Designing a minibinder against a bacterial acetyltransferase

The surface this binder covers on its target, a bacterial acetyltransferase, is a patchwork of helices, strands and loops. It mixes nonpolar side chains with polar and charged ones, along with several small residues. The binder is a helical miniprotein of 70 residues.

Target sequence: MPHAPAPTTVTSIASQSDADAFYALNEEWISRLFTLEEADRAVLSDPFGRIVAAGGDVLVARAPDSGMVLGCIALLAHPDAVFELAKMAVAPAAQGRGIGRRLVAAAVERAHTLGARRLFLGTNSKLAPALHLYEDAGFVRIPRDRLPVADYYARADILMELA

Starting binder: SKQEIKEAMEEVIALMHITGELKQALNKAIDESGFGEEEKEKMKKKVKAIAKKINDTLNKILKILFALDQ

Structure prediction before any mutation:
Amino acid sequence: MPHAPAPTTVTSIASQSDADAFYALNEEWISRLFTLEEADRAVLSDPFGRIVAAGGDVLVARAPDSGMVLGCIALLAHPDAVFELAKMAVAPAAQGRGIGRRLVAAAVERAHTLGARRLFLGTNSKLAPALHLYEDAGFVRIPRDRLPVADYYARADILMELA
Amino acid sequence: SKQEIKEAMEEVIALMHITGELKQALNKAIDESGFGEEEKEKMKKKVKAIAKKINDTLNKILKILFALDQ
């Protein structure tokens, strides 16, 4: 009989171990491609206080057998039911397995259940492979003056919103 | 015990998520009600304020538990 492996699961952050993985996964790409800024560190070091308590969420993708965190994505809550996708990362050993696409899809669904009126993101041209994931999920590019928030990251040279 | 502290932290985190789900459920009920739009907005502002107070309290407890787990 054919045997299909169990799929990865995507669930809300539930433990300090999940929070540590969220930090480590995001620190790696930010430090490698940019500089880890105080705003990054503040959010990454306290996802429960800075994200969950504010009405957002952090989703983690877990290996089916071990429960090991393979990837993550954050939903940041802003005023007026505006949500932001941020801090997406997939462990290097787990890349190329569709995990990023699953995280984006789960985050869009989670934003709807949280009552999002608008959902946006900022990314960078150095992260070009992720553009296809966002476009496939229904995000379209917007100019910076259409962002629903002020003082957004300068390193975000590509801005998108879910149509 | 140390295991009890970790379990308490997980319960507090679960309550933070439950508070968010409750907020959304109340907002949906308000939207589906027969109230006027101005009254709906007032009710949603109150729901938002209560949910924030709950989550701020839960976060304070979580920080205490993190300190005890050190």

All structures and outcomes here come from computation, not experiment. Each round edits the best design so far, and edits are kept only if the variant ranks higher. The starting design cannot be placed on the target with confidence.

What happens with M16I, which puts a branched side chain in place of a flexible methionine in the binder's first helix? The variant ranks lower than the start. Neither design has a reliable pose, so contacts cannot explain the difference.

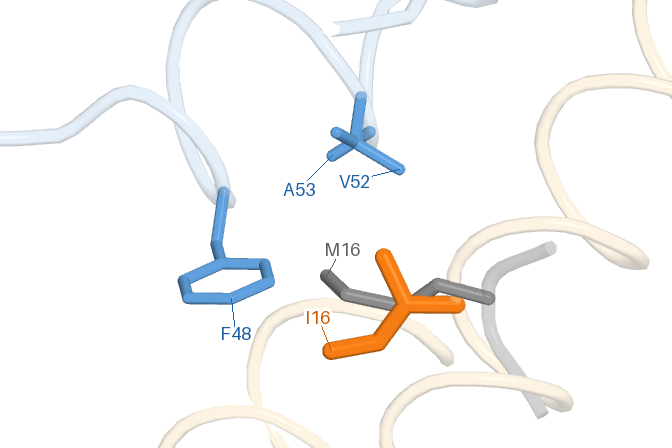
M16I beside target Phe48, Val52 and Ala53, with the old side chain gray, the new one orange and target residues blue. Each close-up shows one of several predicted models, with close polar atoms joined by dashes; the text goes by what most predictions agree on, which may be fewer bonds.

How does the binder fare with I13Y in its first helix and N59L in its second? It ranks worse. One edit adds an aromatic ring and the other removes a polar amide, but the placement stays uncertain and neither can be singled out.

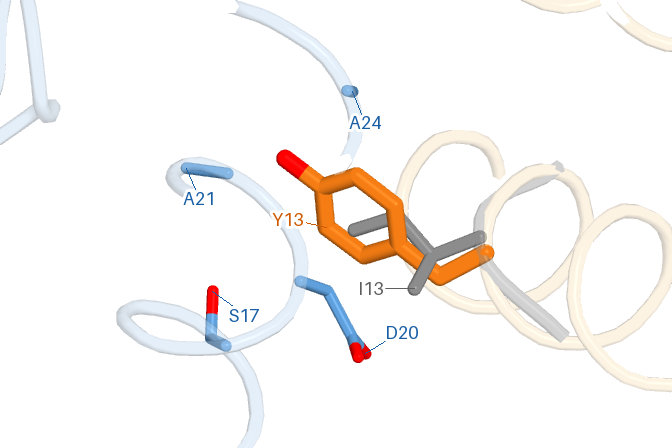
I13Y with target Ser17, Asp20, Ala21 and Ala24, the old binder laid onto the new pose.

What about K63N, which trades a positive charge on the second helix for a shorter, neutral amide? This ranks below the start, again with no dependable contacts to say why.

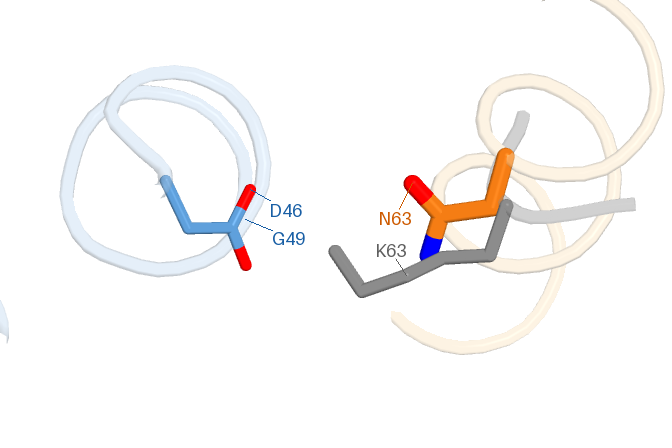
K63N shown with target Asp46 and Gly49.

Suppose K63R keeps that charge while M16W adds a bulky ring to the first helix. Where does the pair land? It ranks lower. The binder's position remains unresolved, and the effects of the two edits cannot be separated.

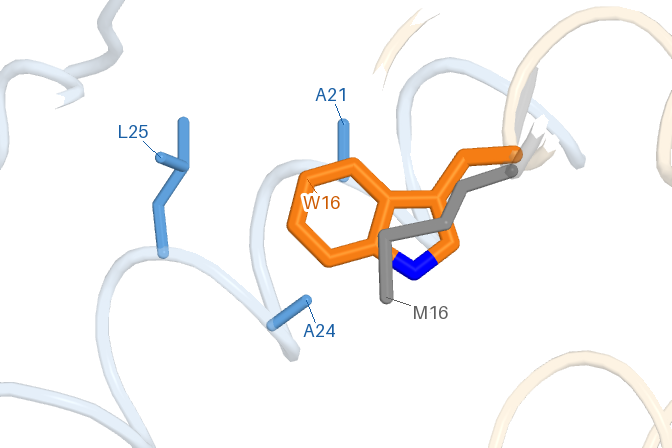
M16W with target Ala21, Ala24 and Leu25, the old binder overlaid on the new pose.

Does it matter if I13V trims a single carbon from a nonpolar side chain? The design ranks worse. Without a trustworthy pose, the drop cannot be traced to any particular contact.

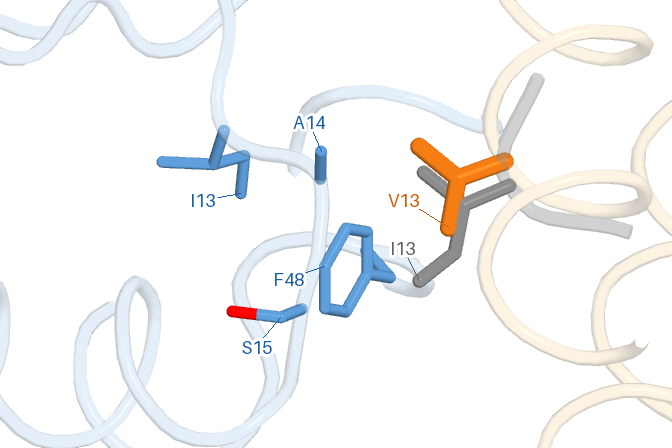
I13V alongside target Ile13, Ala14, Ser15 and Phe48.

What comes of H17W, which replaces a small polar ring on the first helix with a larger, greasier one? The result is a lower rank, and the modelled complex is too uncertain to supply a reason.

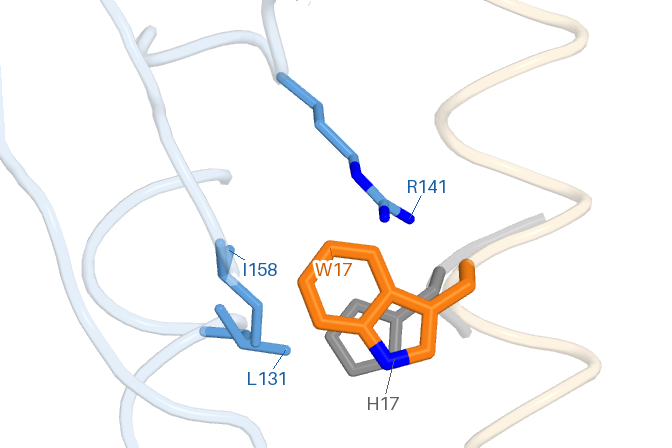
H17W with target Leu131, Arg141 and Ile158, the old binder laid onto the new pose.

How about reversing a charge with E21K while adding an aromatic ring with L62Y? Together they rank worse. No clear pose emerges to apportion the loss, and the start remains the best design so far.

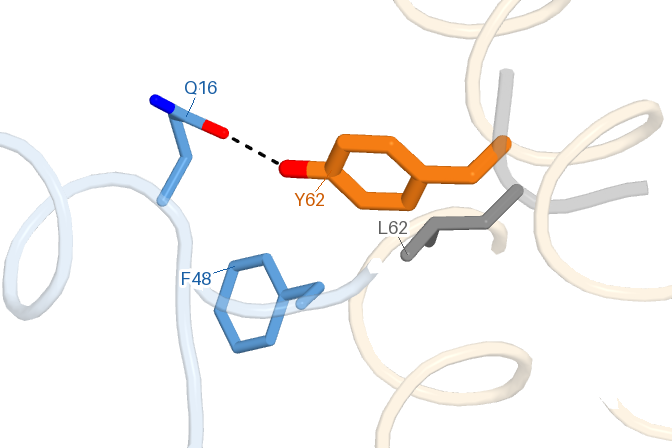
L62Y next to target Gln16 and Phe48.

What if Q24A cuts a glutamine on the first helix back to a methyl group? This variant ranks far better, and the edit is carried forward. The binder now takes a well-defined pose, with its Ala24 resting against Leu114 on a target helix. A small nonpolar side chain plausibly allows a close approach to that leucine which the longer, polar glutamine hinders. Alanine also favors helices, which may contribute.

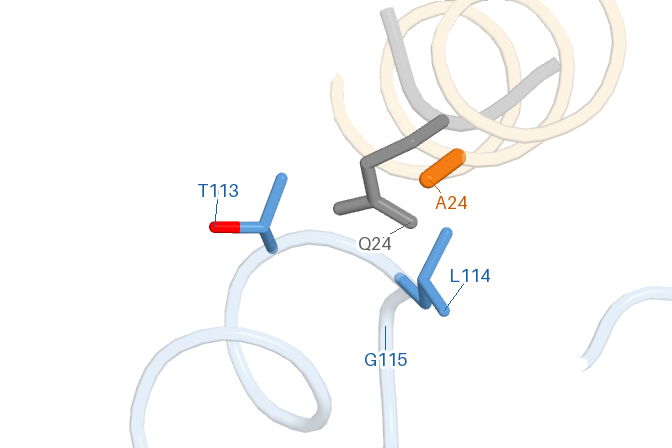
Q24A with target Thr113, Leu114 and Gly115.

With Ala24 in the binder, what does M16L do? It ranks far worse. Binder Met16 lies against target Val52 and Ala53, whereas leucine keeps only the Ala53 contact. Both side chains are nonpolar, so the likely difference is methionine's reach and flexibility. The earlier isoleucine and tryptophan variants fit that reading, though their poses are uncertain and the tryptophan comes with a second edit.

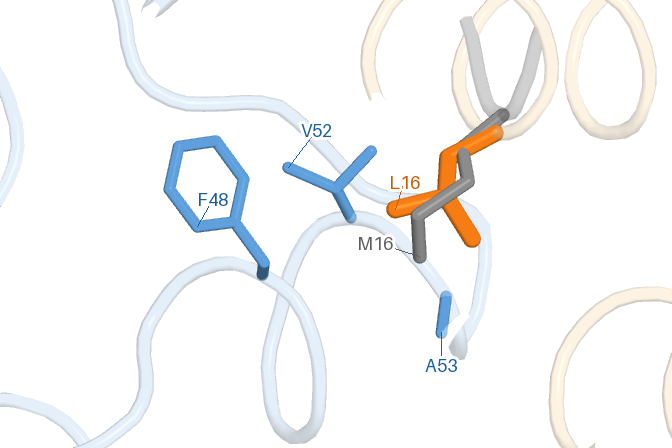
M16L beside target Phe48, Val52 and Ala53.

How does the design respond when F66K swaps a ring near the end of the second helix for a charged chain? It ranks higher, so F66K joins Q24A. Binder Phe66 sits against target Gln16, while the lysine only grazes it, so added contact does not explain the gain. Perhaps a water-friendly side chain suits this spot beside a polar residue better than a hydrophobic ring does.

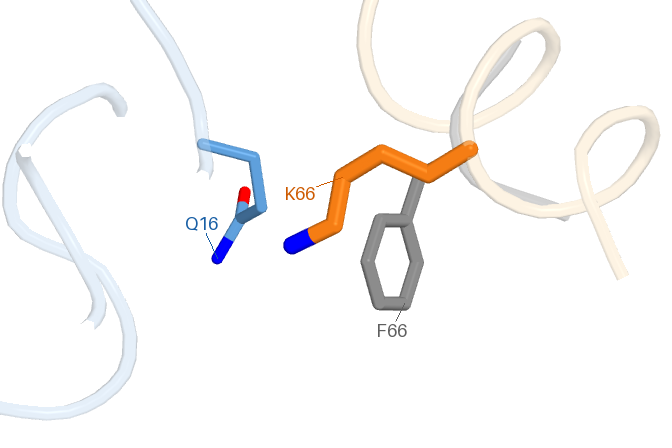
F66K shown with target Gln16.

What follows if K66H puts a ring at that position and E10S shortens a side chain on the first helix? The pair ranks lower and is dropped. Binder His66 regains the packing against target Gln16. Meanwhile, binder Glu10 had rested on target Ser15, and the serine replacing it merely brushes target Ala14. The lost packing could be the cost, as could the return of a ring, and this round cannot tell them apart.

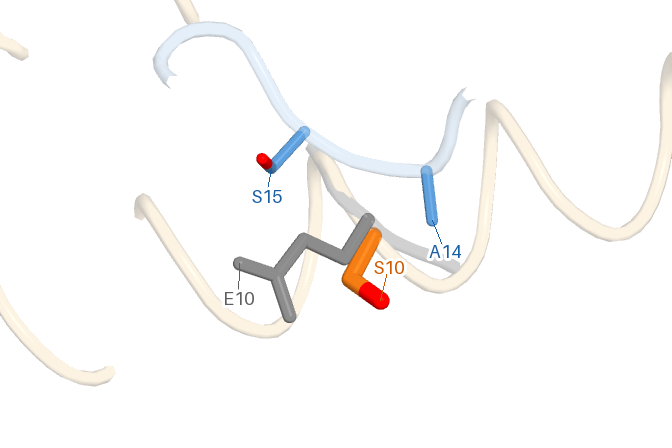
E10S near target Ala14 and Ser15.

What is the effect of H17K, a flexible chain in place of the histidine ring? The design ranks far lower. Binder His17 packs against target Ser12 and Val52 and forms a hydrogen bond to the backbone of target Ile13. Lysine retains only the Ser12 contact. A compact ring that can both pack and hydrogen bond seems to suit this site, which also fits the lower rank of the bulkier tryptophan.

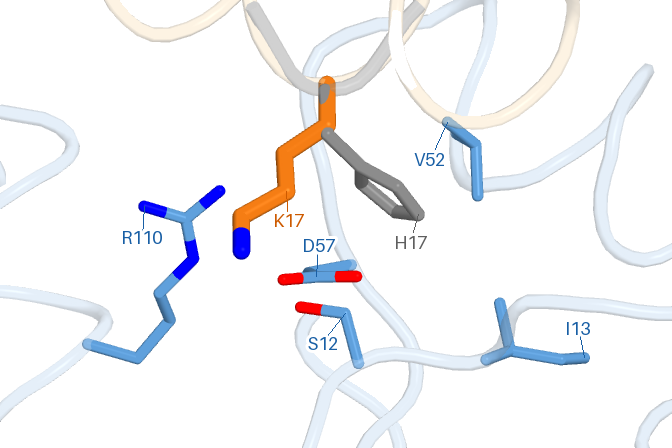
H17K among target Ser12, Ile13, Val52, Asp57 and Arg110.

Where does N55T, an exchange of small polar residues on the second helix, leave the binder? It ranks worse. Binder Asn55 packs against target Ala53, and threonine keeps that contact while adding a hydrogen bond to the same residue's backbone. The contacts therefore do not account for the loss, a reminder that an extra modelled hydrogen bond need not improve a design.

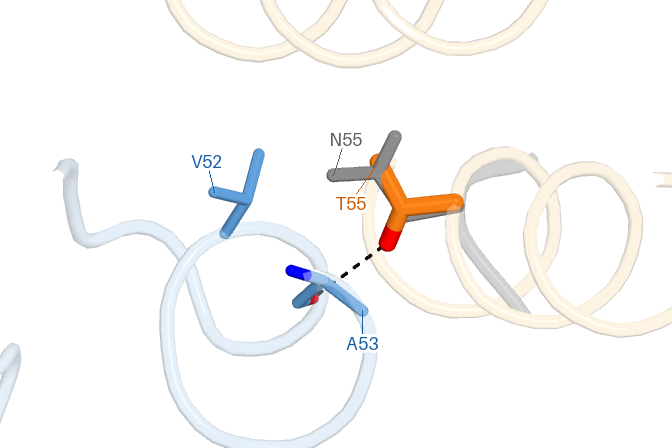
N55T with target Val52 and Ala53.

And if A24W replaces the binder's small alanine with the largest side chain? The variant ranks lower, so alanine stays. Tryptophan packs against target Thr113 and hydrogen bonds to its backbone, but gives up the contact with target Leu114. Since glutamine and tryptophan both trail alanine, a snug fit against the leucine appears to matter more than extra reach.

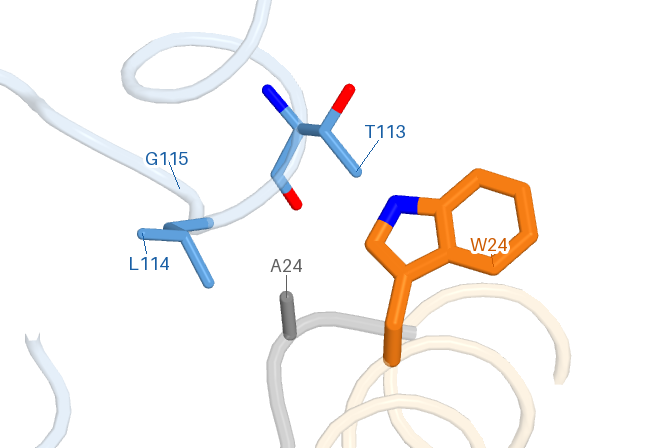
A24W alongside target Thr113, Leu114 and Gly115.

What happens when E10L and N55W each turn a polar interface residue hydrophobic? This design ranks far worse. Beforehand, binder Glu10 touches target Ser15 and binder Asn55 touches target Ala53. Afterward, the binder can no longer be placed reliably. Tryptophan may be too large for its site, or leucine may be a poor neighbor for the serine, but neither edit is tested alone.

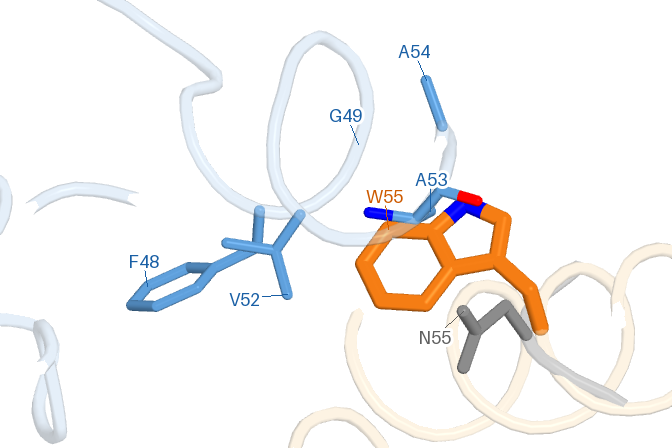
N55W with target Phe48, Gly49, Val52, Ala53 and Ala54, the variant laid onto the earlier design's pose.

How do K2S, near the binder's amino terminus, and G20N, further along the first helix, perform together? They rank far better, and both are kept. Binder position 2 has no consistent contact with the target as either lysine or serine. Binder Gly20 only skims target Leu114, whereas Asn20 hydrogen bonds to the backbone of target Val52 and Gly56 and packs against target Gly55. Glycines leave a loop's backbone accessible, and an amide can both donate and accept hydrogen bonds. G20N is thus the likelier source of the gain, although no variant isolates it.

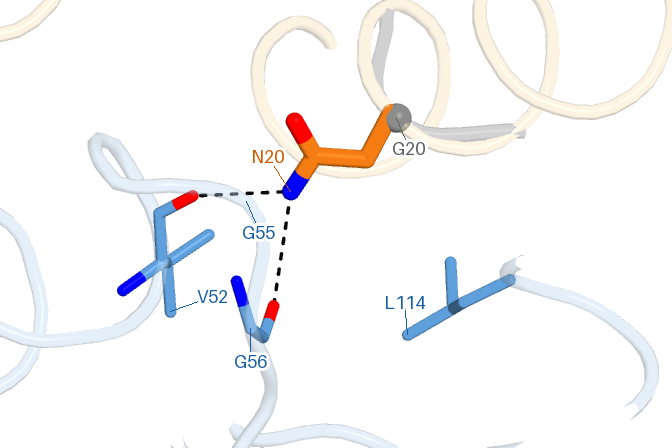
G20N with target Val52, Gly55, Gly56 and Leu114.

The best design overall carries K2S, G20N, Q24A and F66K. It ranks far higher than the start, and its interface is predicted with confidence.

Final binder: SSQEIKEAMEEVIALMHITNELKAALNKAIDESGFGEEEKEKMKKKVKAIAKKINDTLNKILKILKALDQ

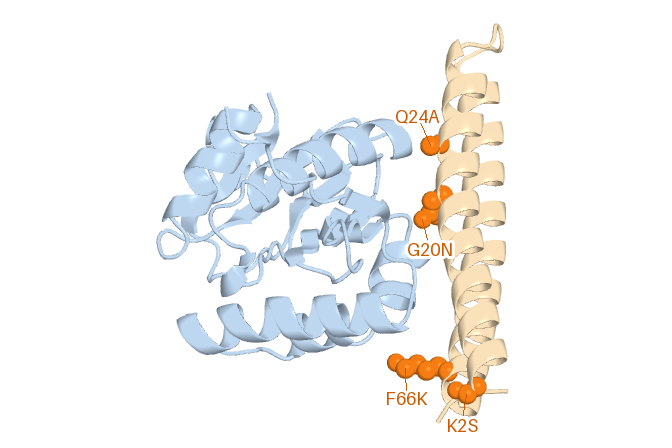
The whole final complex, with the target pale blue, the binder pale orange and side chains that differ from the start as orange spheres.

So what does this target want from a binder? The predictions favor a first helix that carries most of the interface with closely fitted side chains. At binder position 16, they favor a long, flexible methionine reaching target Val52. At 17, they favor a histidine that packs on target Ser12 and Val52 while bonding to the backbone of target Ile13. At 24, they favor a small alanine against target Leu114, and at 20 probably an asparagine that engages the backbone around target Gly56.

Other contacts in the final model have less direct support. Binder Glu10 rests on target Ser15, and binder Asn55 now both packs against target Ala53 and bonds to its backbone. The binder's nonpolar Ile13 and Leu62 cover target Phe48. Salt bridges join binder Glu21 to target Arg110 and binder Lys63 to target Asp46. Binder Lys44 lies near the like charge of target Arg117, a possible repulsion that no round tests.

The predictions disfavor branched side chains at binder position 16, lysine or tryptophan at 17, bulk at 24 and threonine at 55, and they prefer lysine to phenylalanine at 66. Every variant that introduces tryptophan or tyrosine ranks lower, which suggests that this surface rewards fit and well-placed polar groups more than size.